The target is the putative HTH-type transcriptional regulator YybR, from Actinomycetes.

Target sequence: MDFSASPMLHICNEGDPTLFRSILDRVGGKWTVIIVGLLQQRPLRFTELLNAIPGISRRMLTISLRSLERDGLIEREVFAEVPPRVEYRATALGVSLSEPVIALASWVSEHKAEIAATRAIVDASTGSDC

Starting minibinder sequence: SDDEEELEEKIRDARAAVKILARNYPEFRRFLRRLARARGVSYESYLEEDMSDDELLFFHDIFFGPQ

Predicted complex (target, then binder):
């Protein structure tokens, strides 16, 4: 959805309302926290992840795992068996990223009513259509 | 309507995701336990039933975006 047409919208969007999302997308995509969370308990195979994550397609999981591996947030391990067994695991970096994301989500959840009340006051004061 | 079906699907996915995150992130589980206590319900009831649609949609937006 494109909201960029208005100068007043520009002022209302000094902090991108999806900034949180865009940071996650740059680091590993929107599935990062849930994938890392599952993997920090134990290594999992692709199909175990696919079955565990609500709403994820095979294509999206493949893309997400490649991105997370490239950024060093998970590791892929191939075990010499017949046929080869492939597992994914969380890295220390992946876990360390996921903790502040959880903390921020918790903080926003706890304070969202206050934030919404402030927005309503500001919007009424400026005539903003945000 | 299509809008109601999309909303119901988002809520269902959000609840499942919240349960996965609570199982795998102890800090998140402690936070949710604190919320359940503040609302006077058991943690299990909070996760399965009493967490409001607004709370679930918020977590959905955080973890999956506004779409």
């Amino acid at each position: 959805m494109d909201f960029s047409a208005s100068p007043m919208l520009h002022i209302c969007n000094e902090g991108d309302p999806t900034l949180f999302r865009s940071i996650l997308d740059r680091v590993g995509g929107k599935w990062t926290v849930i994938i890392v969370g599952l993997l920090q308990q134990r290594p999992l195979r692709f199909t175990e992840l696919l079955n565990a994550i609500p709403g994820i397609s095979r294509r999206m999981l493949t893309i997400s795992l490649r991105s997370l591996e490239r950024d060093g947030l998970i590791e892929r391990e191939v075990f010499a068996e017949v046929p080869p067994r492939v597992e994914y695991r969380a890295t220390a970096l992946g876990v360390s990223l996921s903790e502040p994301v959880i903390a921020l989500a918790s903080w926003v959840s706890e304070h969202k009513a206050e934030i919404a009340a402030t927005r309503a006051i500001v919007d009424a004061s400026t005539g903003s259509d945000c | 309507s299509d809008d109601e079906e999309e909303l119901e699907e988002k809520i269902r996915d959000a609840r499942a995701a919240v349960k996965i995150l609570a199982r795998n992130y102890p800090e998140f589980r402690r936070f949710l336990r604190r919320l359940a206590r503040a609302r006077g319900v058991s943690y299990e009831s909070y996760l399965e039933e009493d967490m409001s649609d607004d709370e679930l949609l918020f977590f959905h937006d955080i973890f999956f975006g506004p779409q």

Every structure and binding outcome here comes from computation, not from experiment.

## Phe28→Ile

The starting design is the first running best, and its Phe28, in helix 2, rests against the target's Ile102. How would you characterise the predicted effect of Phe28→Ile on binding?

Neutral: predicted binding is essentially unaltered, and Phe28 stays. The mutant cannot be placed reliably on the target, so its contacts are unknown, though another hydrophobic side chain may serve equally well beside Ile102.

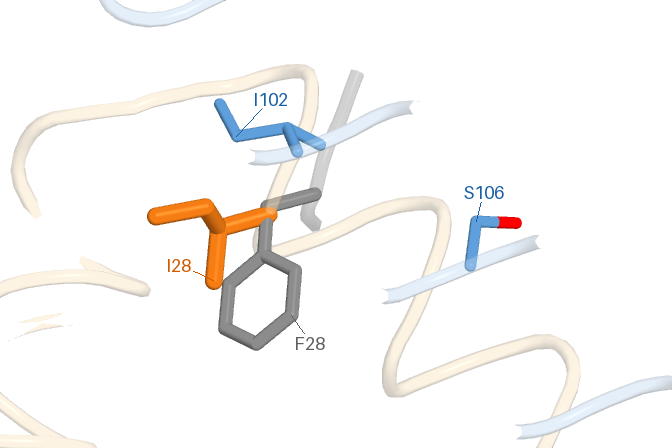
Phe28→Ile, with the old side chain in gray, the new one in orange, and the target's Ile102 and Ser106 in blue. Here and below, any dashes link polar atoms that lie close in one sampled model; the description keeps to bonds found in a majority of the models.

## Arg34→Phe

Arg34, in the binder's helix 2, forms a salt bridge with the target's Glu110. Is Arg34→Phe expected to raise, lower or preserve binding?

It lowers predicted binding and is set aside. The modelled arrangement is uncertain, but a nonpolar ring is plausibly a poor neighbour for a charged glutamate.

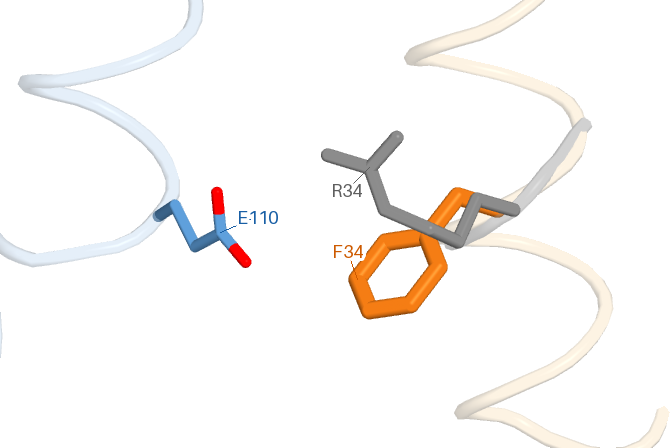
Arg34→Phe beside the target's Glu110, with the mutant laid onto the earlier design's pose.

## Phe63→Trp

Phe63, in binder helix 4, nestles among the target's Val33, Ile102 and Ala105. True or false: is the Phe63→Trp mutant predicted to bind less tightly than the running best?

False; computed binding is roughly equal, so nothing changes. Where the tryptophan settles is unclear, although this hydrophobic patch may tolerate a larger ring without rewarding it.

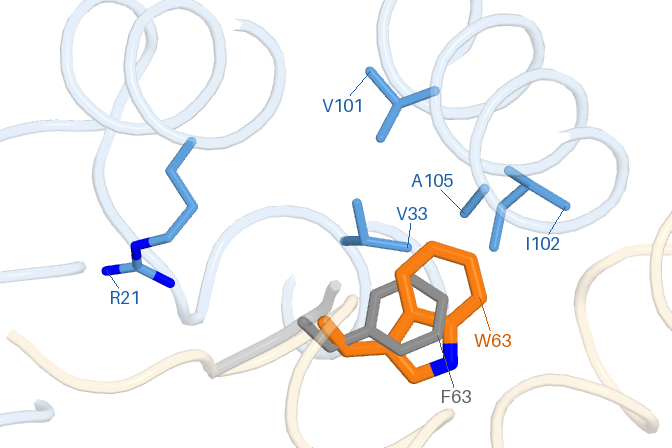
Phe63→Trp among target residues Val33, Val101, Ile102 and Ala105.

## Asp13→Tyr

Asp13, in binder helix 1, only grazes the target's Pro54 and Gly55. What effect is Asp13→Tyr expected to have on binding?

An unfavourable one: modelled binding suffers, and Asp13 remains. No dependable structure shows why. One possibility is that a bulky ring is hard to accommodate next to this target loop.

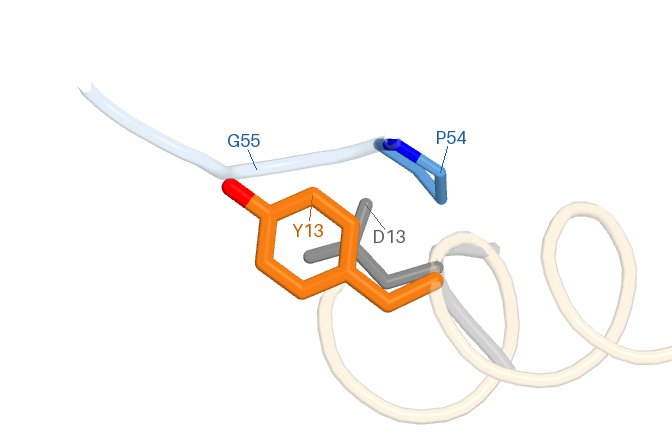
Asp13→Tyr, superimposed on the earlier design's pose, near the target's Pro54 and Gly55.

## Asn24→Met

Asn24, in binder helix 1, lies against the target's Gly37 and Gln41 and makes a backbone hydrogen bond to its Gln40. Does Asn24→Met raise, lower or preserve predicted binding?

It lowers it, and the mutation is dropped. The new contacts cannot be trusted, but methionine's long, flexible chain may be a poor match for this stretch of target helix.

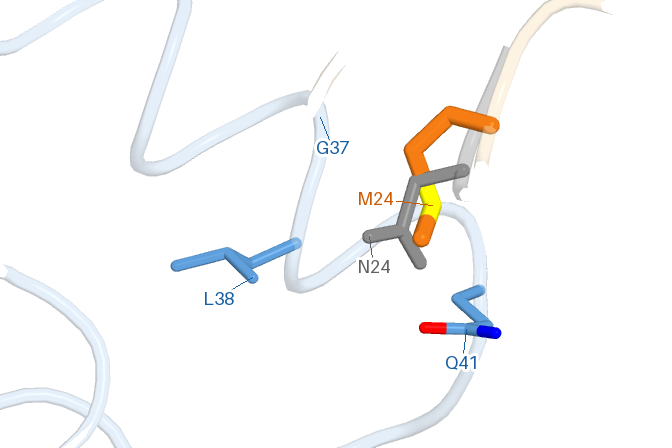
Asn24→Met alongside Gly37, Leu38 and Gln41 of the target.

## Phe63→Val

Phe63→Val shrinks the helix 4 side chain that meets the target's Val33, Ile102 and Ala105. Is it true that this mutant is expected to bind less tightly than the running best?

No; predicted binding is about equal, and Phe63 is retained. The mutant's placement is doubtful. Since both valine and tryptophan are tolerated, hydrophobic character may matter more here than size.

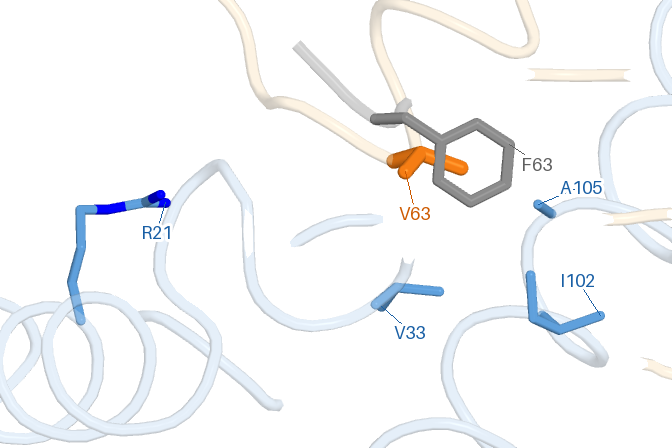
Phe63→Val with the target's Arg21, Val33, Ile102 and Ala105.

## Ile20→Val

Ile20, in binder helix 1, presses against the target's Ile34 and Leu38. How does Ile20→Val affect modelled binding?

Unfavourably: binding is predicted to suffer, so Ile20 stays. The complex is too uncertain to inspect, but valine is one carbon smaller and probably fills the space beside these hydrophobic residues less completely.

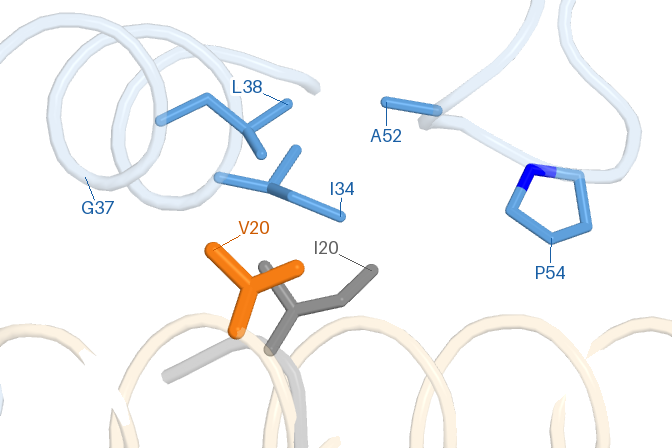
Ile20→Val near target residues Ile34, Leu38 and Pro54.

## Glu55→Thr

Glu55, in binder helix 4, makes only glancing contact with the target's Lys112. Would you expect Glu55→Thr to raise, lower or preserve binding?

It lowers computed binding and is not kept. There is no reliable pose to explain this. The glutamate's charge may help near Lys112 even without close contact, and threonine is also less suited to a helix.

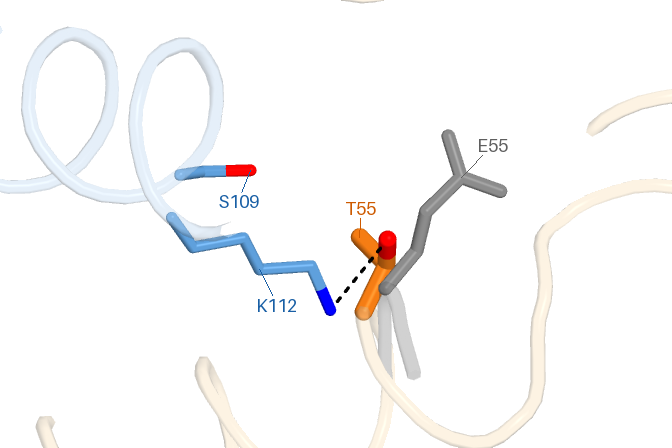
Glu55→Thr beside the target's Ser109 and Lys112.

## Leu35→Lys

Leu35, in binder helix 2, just brushes the target's Ser109. True or false: does the Leu35→Lys mutant have weaker predicted binding than the running best?

False; it is predicted to bind more tightly and becomes the running best. Lys35 makes no lasting contact with the target, so direct contacts do not explain the gain. A charged side chain may suit a partly exposed position better than leucine does.

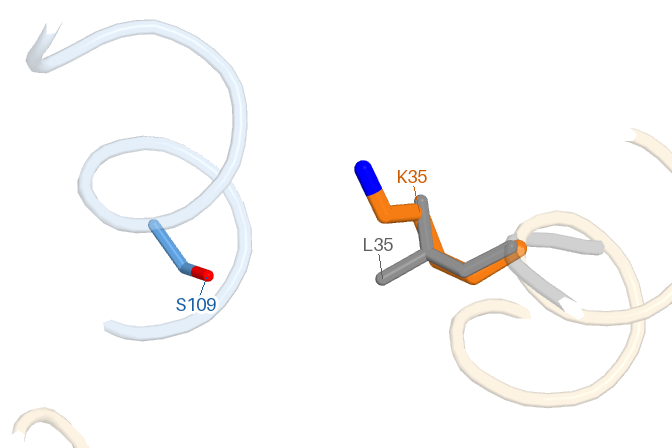
Leu35→Lys with Ser109 of the target.

## Ile20→Tyr

In the running best, which now carries Lys35, Ile20 of helix 1 touches the target's Ile34, Leu38 and Pro54. How would you describe the expected effect of Ile20→Tyr?

Strongly unfavourable: predicted binding suffers greatly, and Ile20 is retained. No trustworthy arrangement emerges for the mutant. As the smaller valine also loses ground, the likely reading is a snug site that isoleucine fits and tyrosine overfills.

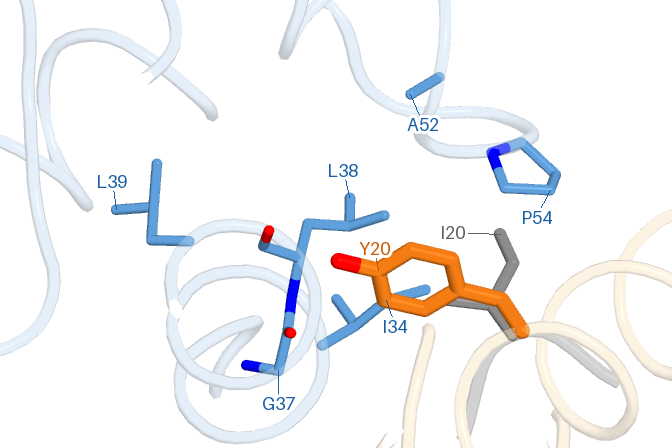
Ile20→Tyr, overlaid on the earlier design's pose, among the target's Ile34, Leu38, Ala52 and Pro54.

## Arg34→Gln

The binder's Arg34, in helix 2, still pairs with the target's Glu110. Does Arg34→Gln raise, lower or preserve computed binding?

It preserves it, leaving the running best as it is. Gln34 finds no steady partner on the target, and the backbone hydrogen bond from binder Asn24 to target Gln40 also disappears. The salt bridge therefore seems dispensable, at least with Lys35 present. Phenylalanine's earlier loss may have more to do with polarity than with charge.

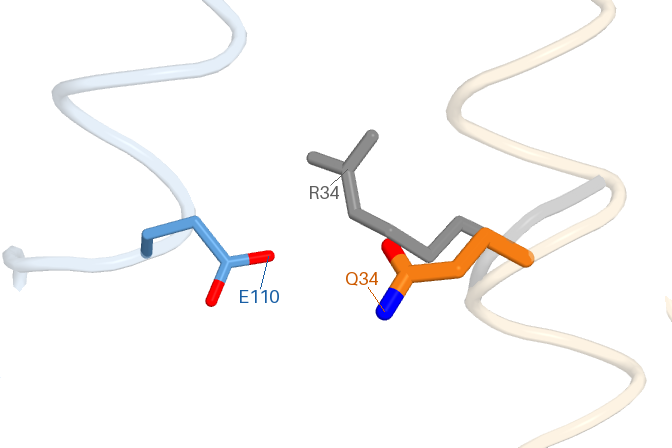
Arg34→Gln next to the target's Glu110.

## Phe31→Tyr

Phe31, in binder helix 2, leans on the target's Ser106 and Glu110. Is it true or false that the Phe31→Tyr mutant is modelled to bind less tightly than the running best?

False; predicted binding is much the same, and Phe31 stays. Tyr31 keeps the Ser106 contact and hydrogen bonds to target Ser109, but no longer lies against Glu110. The new bond may only repay that loss and the cost of taking a hydroxyl out of water.

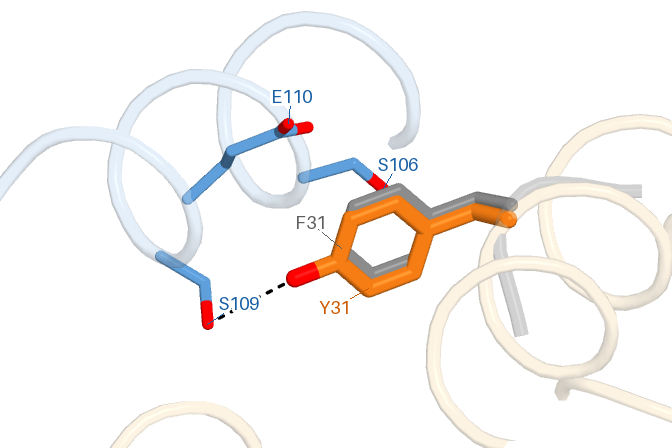
Phe31→Tyr with target residues Ser106, Ser109 and Glu110.

## Ala17→Phe

Ala17, in binder helix 1, scarcely reaches the target's Ile34 and Pro54. What is the predicted effect of Ala17→Phe on binding?

Neutral: modelled binding hardly moves, and the mutation is not adopted. The ring does settle against Ile34. However, binder Ile20 and Leu21 already contact that residue, so there may be little hydrophobic surface left to bury.

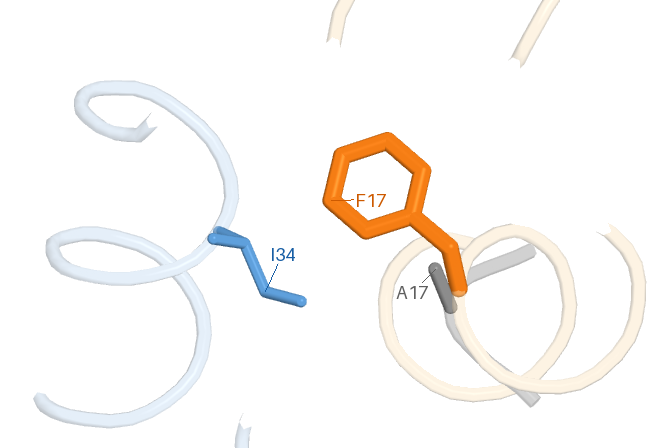
Ala17→Phe beside Ile34 of the target.

## Gln67→Tyr

Gln67, in the loop that ends the binder, lightly touches the target's Gly29, Lys30 and Trp31. Is Gln67→Tyr predicted to raise, lower or preserve binding?

It preserves predicted binding, so Gln67 remains. The tyrosine reaches the target's Ile63, but chain ends tend to be mobile, and holding this one still may cost as much as the contact provides.

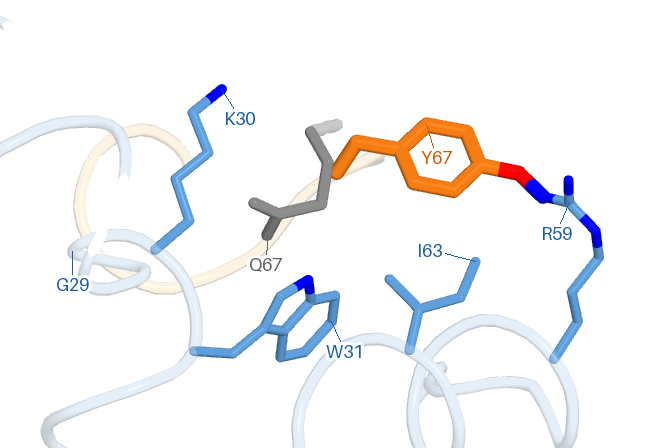
Gln67→Tyr near the target's Gly29, Lys30, Trp31 and Ile63.

## Asn24→Leu

Binder Asn24, in helix 1, now hydrogen bonds to the target's Gln41, besides touching Gly37 and Gln41 and making its backbone bond to Gln40. True or false: is the Asn24→Leu mutant expected to bind less tightly than the running best?

False; its computed binding is tighter, and Leu24 joins Lys35 in the running best. The leucine covers target Gly37, Leu38 and Gln41 without the hydrogen bonds, while binder Ile20 loses touch with Leu38. Glycine leaves a shallow hollow on a helix, which compact, branched leucine probably fills well. Methionine's loss, though in an earlier background, suggests that shape counts as well as hydrophobicity.

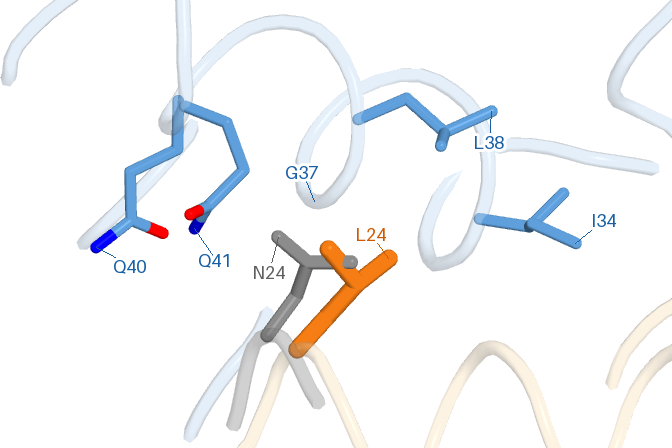
Asn24→Leu with target residues Gly37, Leu38, Gln40 and Gln41.

## Glu55→Trp

In the running best, Glu55 of helix 4 has no persistent contact with the target. How would you characterise the modelled effect of Glu55→Trp?

Very unfavourable: predicted binding falls sharply, and Glu55 stays. Trp55 rests on the target's Ser109, but binder Phe59 loses its contacts with target Ala105 and Ser109. The backbone hydrogen bond between binder Phe63 and target Trp31 goes too. The large ring appears to displace its neighbour and unsettle helix 4. Because threonine also does poorly here, losing the negative charge may contribute.

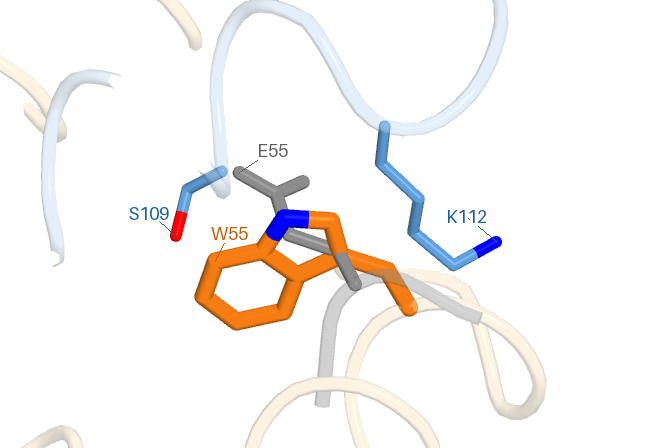
Glu55→Trp near Ser109 and Lys112 of the target.

## Phe64→Leu

Phe64, in binder helix 4, sits against the target's Trp31 and Ile34. Does Phe64→Leu raise, lower or preserve predicted binding?

It raises it, and Leu64 is carried forward. The leucine keeps only the Trp31 contact, and binder Phe59 parts from target Ala105, so the contacts alone do not account for the improvement. Perhaps a smaller side chain fits beside the tryptophan with less strain.

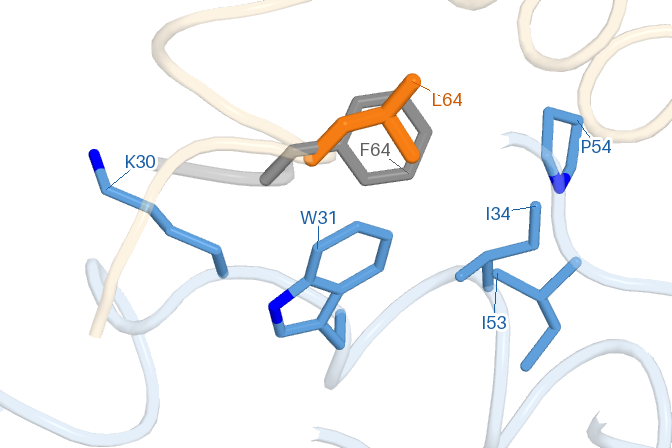
Phe64→Leu among the target's Lys30, Trp31, Ile34 and Pro54.

## Tyr25→Lys

Tyr25, in the loop after binder helix 1, hydrogen bonds to the backbone of the target's Val33 and Gly37. It also lies against both residues and against target Ser98 and Ile102. Is it true that the Tyr25→Lys mutant is predicted to bind less tightly than the running best?

True; it is predicted to bind far less tightly, and Tyr25 is kept. Lys25 still touches Ile102 and gains a hydrogen bond to target Gln40 and a salt bridge with target Glu99, but the binder shifts. Its Asp13 and Ile20 leave the target's Pro54 for Trp31 and Leu38 respectively, its Ala17 meets target Ile34, and its Phe58 loses target Lys112. Tyrosine probably anchors the pose by wedging between two target helices, a role the new polar contacts do not fill.

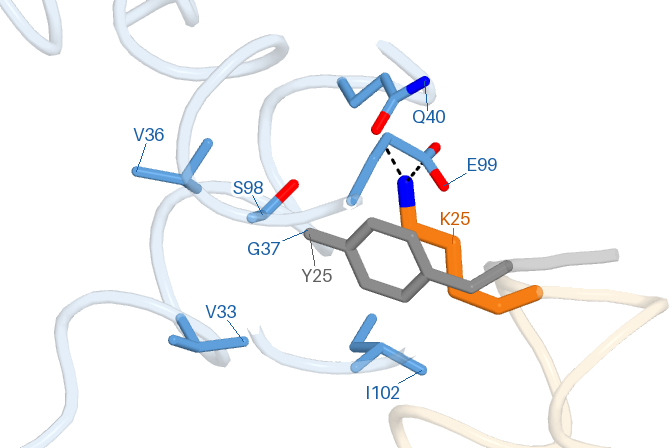
Tyr25→Lys with target residues Val33, Gly37, Gln40, Ser98, Glu99 and Ile102.

## What the predictions favour

The best design overall carries Asn24→Leu, Leu35→Lys and Phe64→Leu. Its predicted binding is far better than that of the starting design, and its interface is modelled with confidence.

Its sequence: SDDEEELEEKIRDARAAVKILARLYPEFRRFLRRKARARGVSYESYLEEDMSDDELLFFHDIFLGPQ

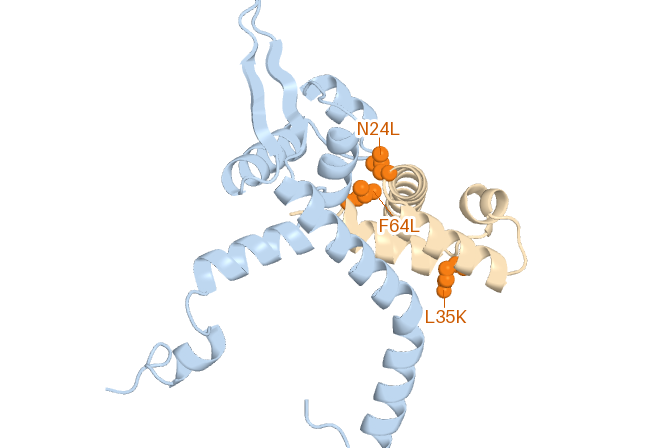
The whole final complex, with the target in pale blue, the binder in pale orange, and the side chains that differ from the start as orange spheres.

The predictions favour a largely hydrophobic binder face spread over two target helices. Binder Tyr25 bridges them, combining an aromatic ring with hydrogen bonds to the target backbone. Along the target helix bearing Val33, Ile34, Gly37 and Leu38, the interface rests on the binder's branched, medium-sized Ile20, Leu21 and Leu24. Fit seems exacting here: position 20 prefers isoleucine to valine and especially to tyrosine, while position 24 gains from leucine and loses with methionine.

The target helix running from Ser98 to Lys112 is met by binder Phe28, Phe31, Phe58, Phe59 and Phe63. It appears more forgiving, accepting isoleucine at 28, tyrosine at 31, and valine or tryptophan at 63, though only the tyrosine has a dependable pose. Binder Leu21, Phe58 and Phe59 are never varied, so their roles are inferred from contacts alone. Beside the target's Trp31, binder position 64 does better with leucine than with phenylalanine.

Around the edge, the predictions favour polar binder residues: aspartate at 13, arginine or glutamine at 34, lysine at 35 and glutamate at 55. They give no reward for added rings at 17 or 67, and they weigh against aromatic side chains at 13, 20, 34 and 55, and against trading Tyr25 for a lysine, even one that makes a salt bridge.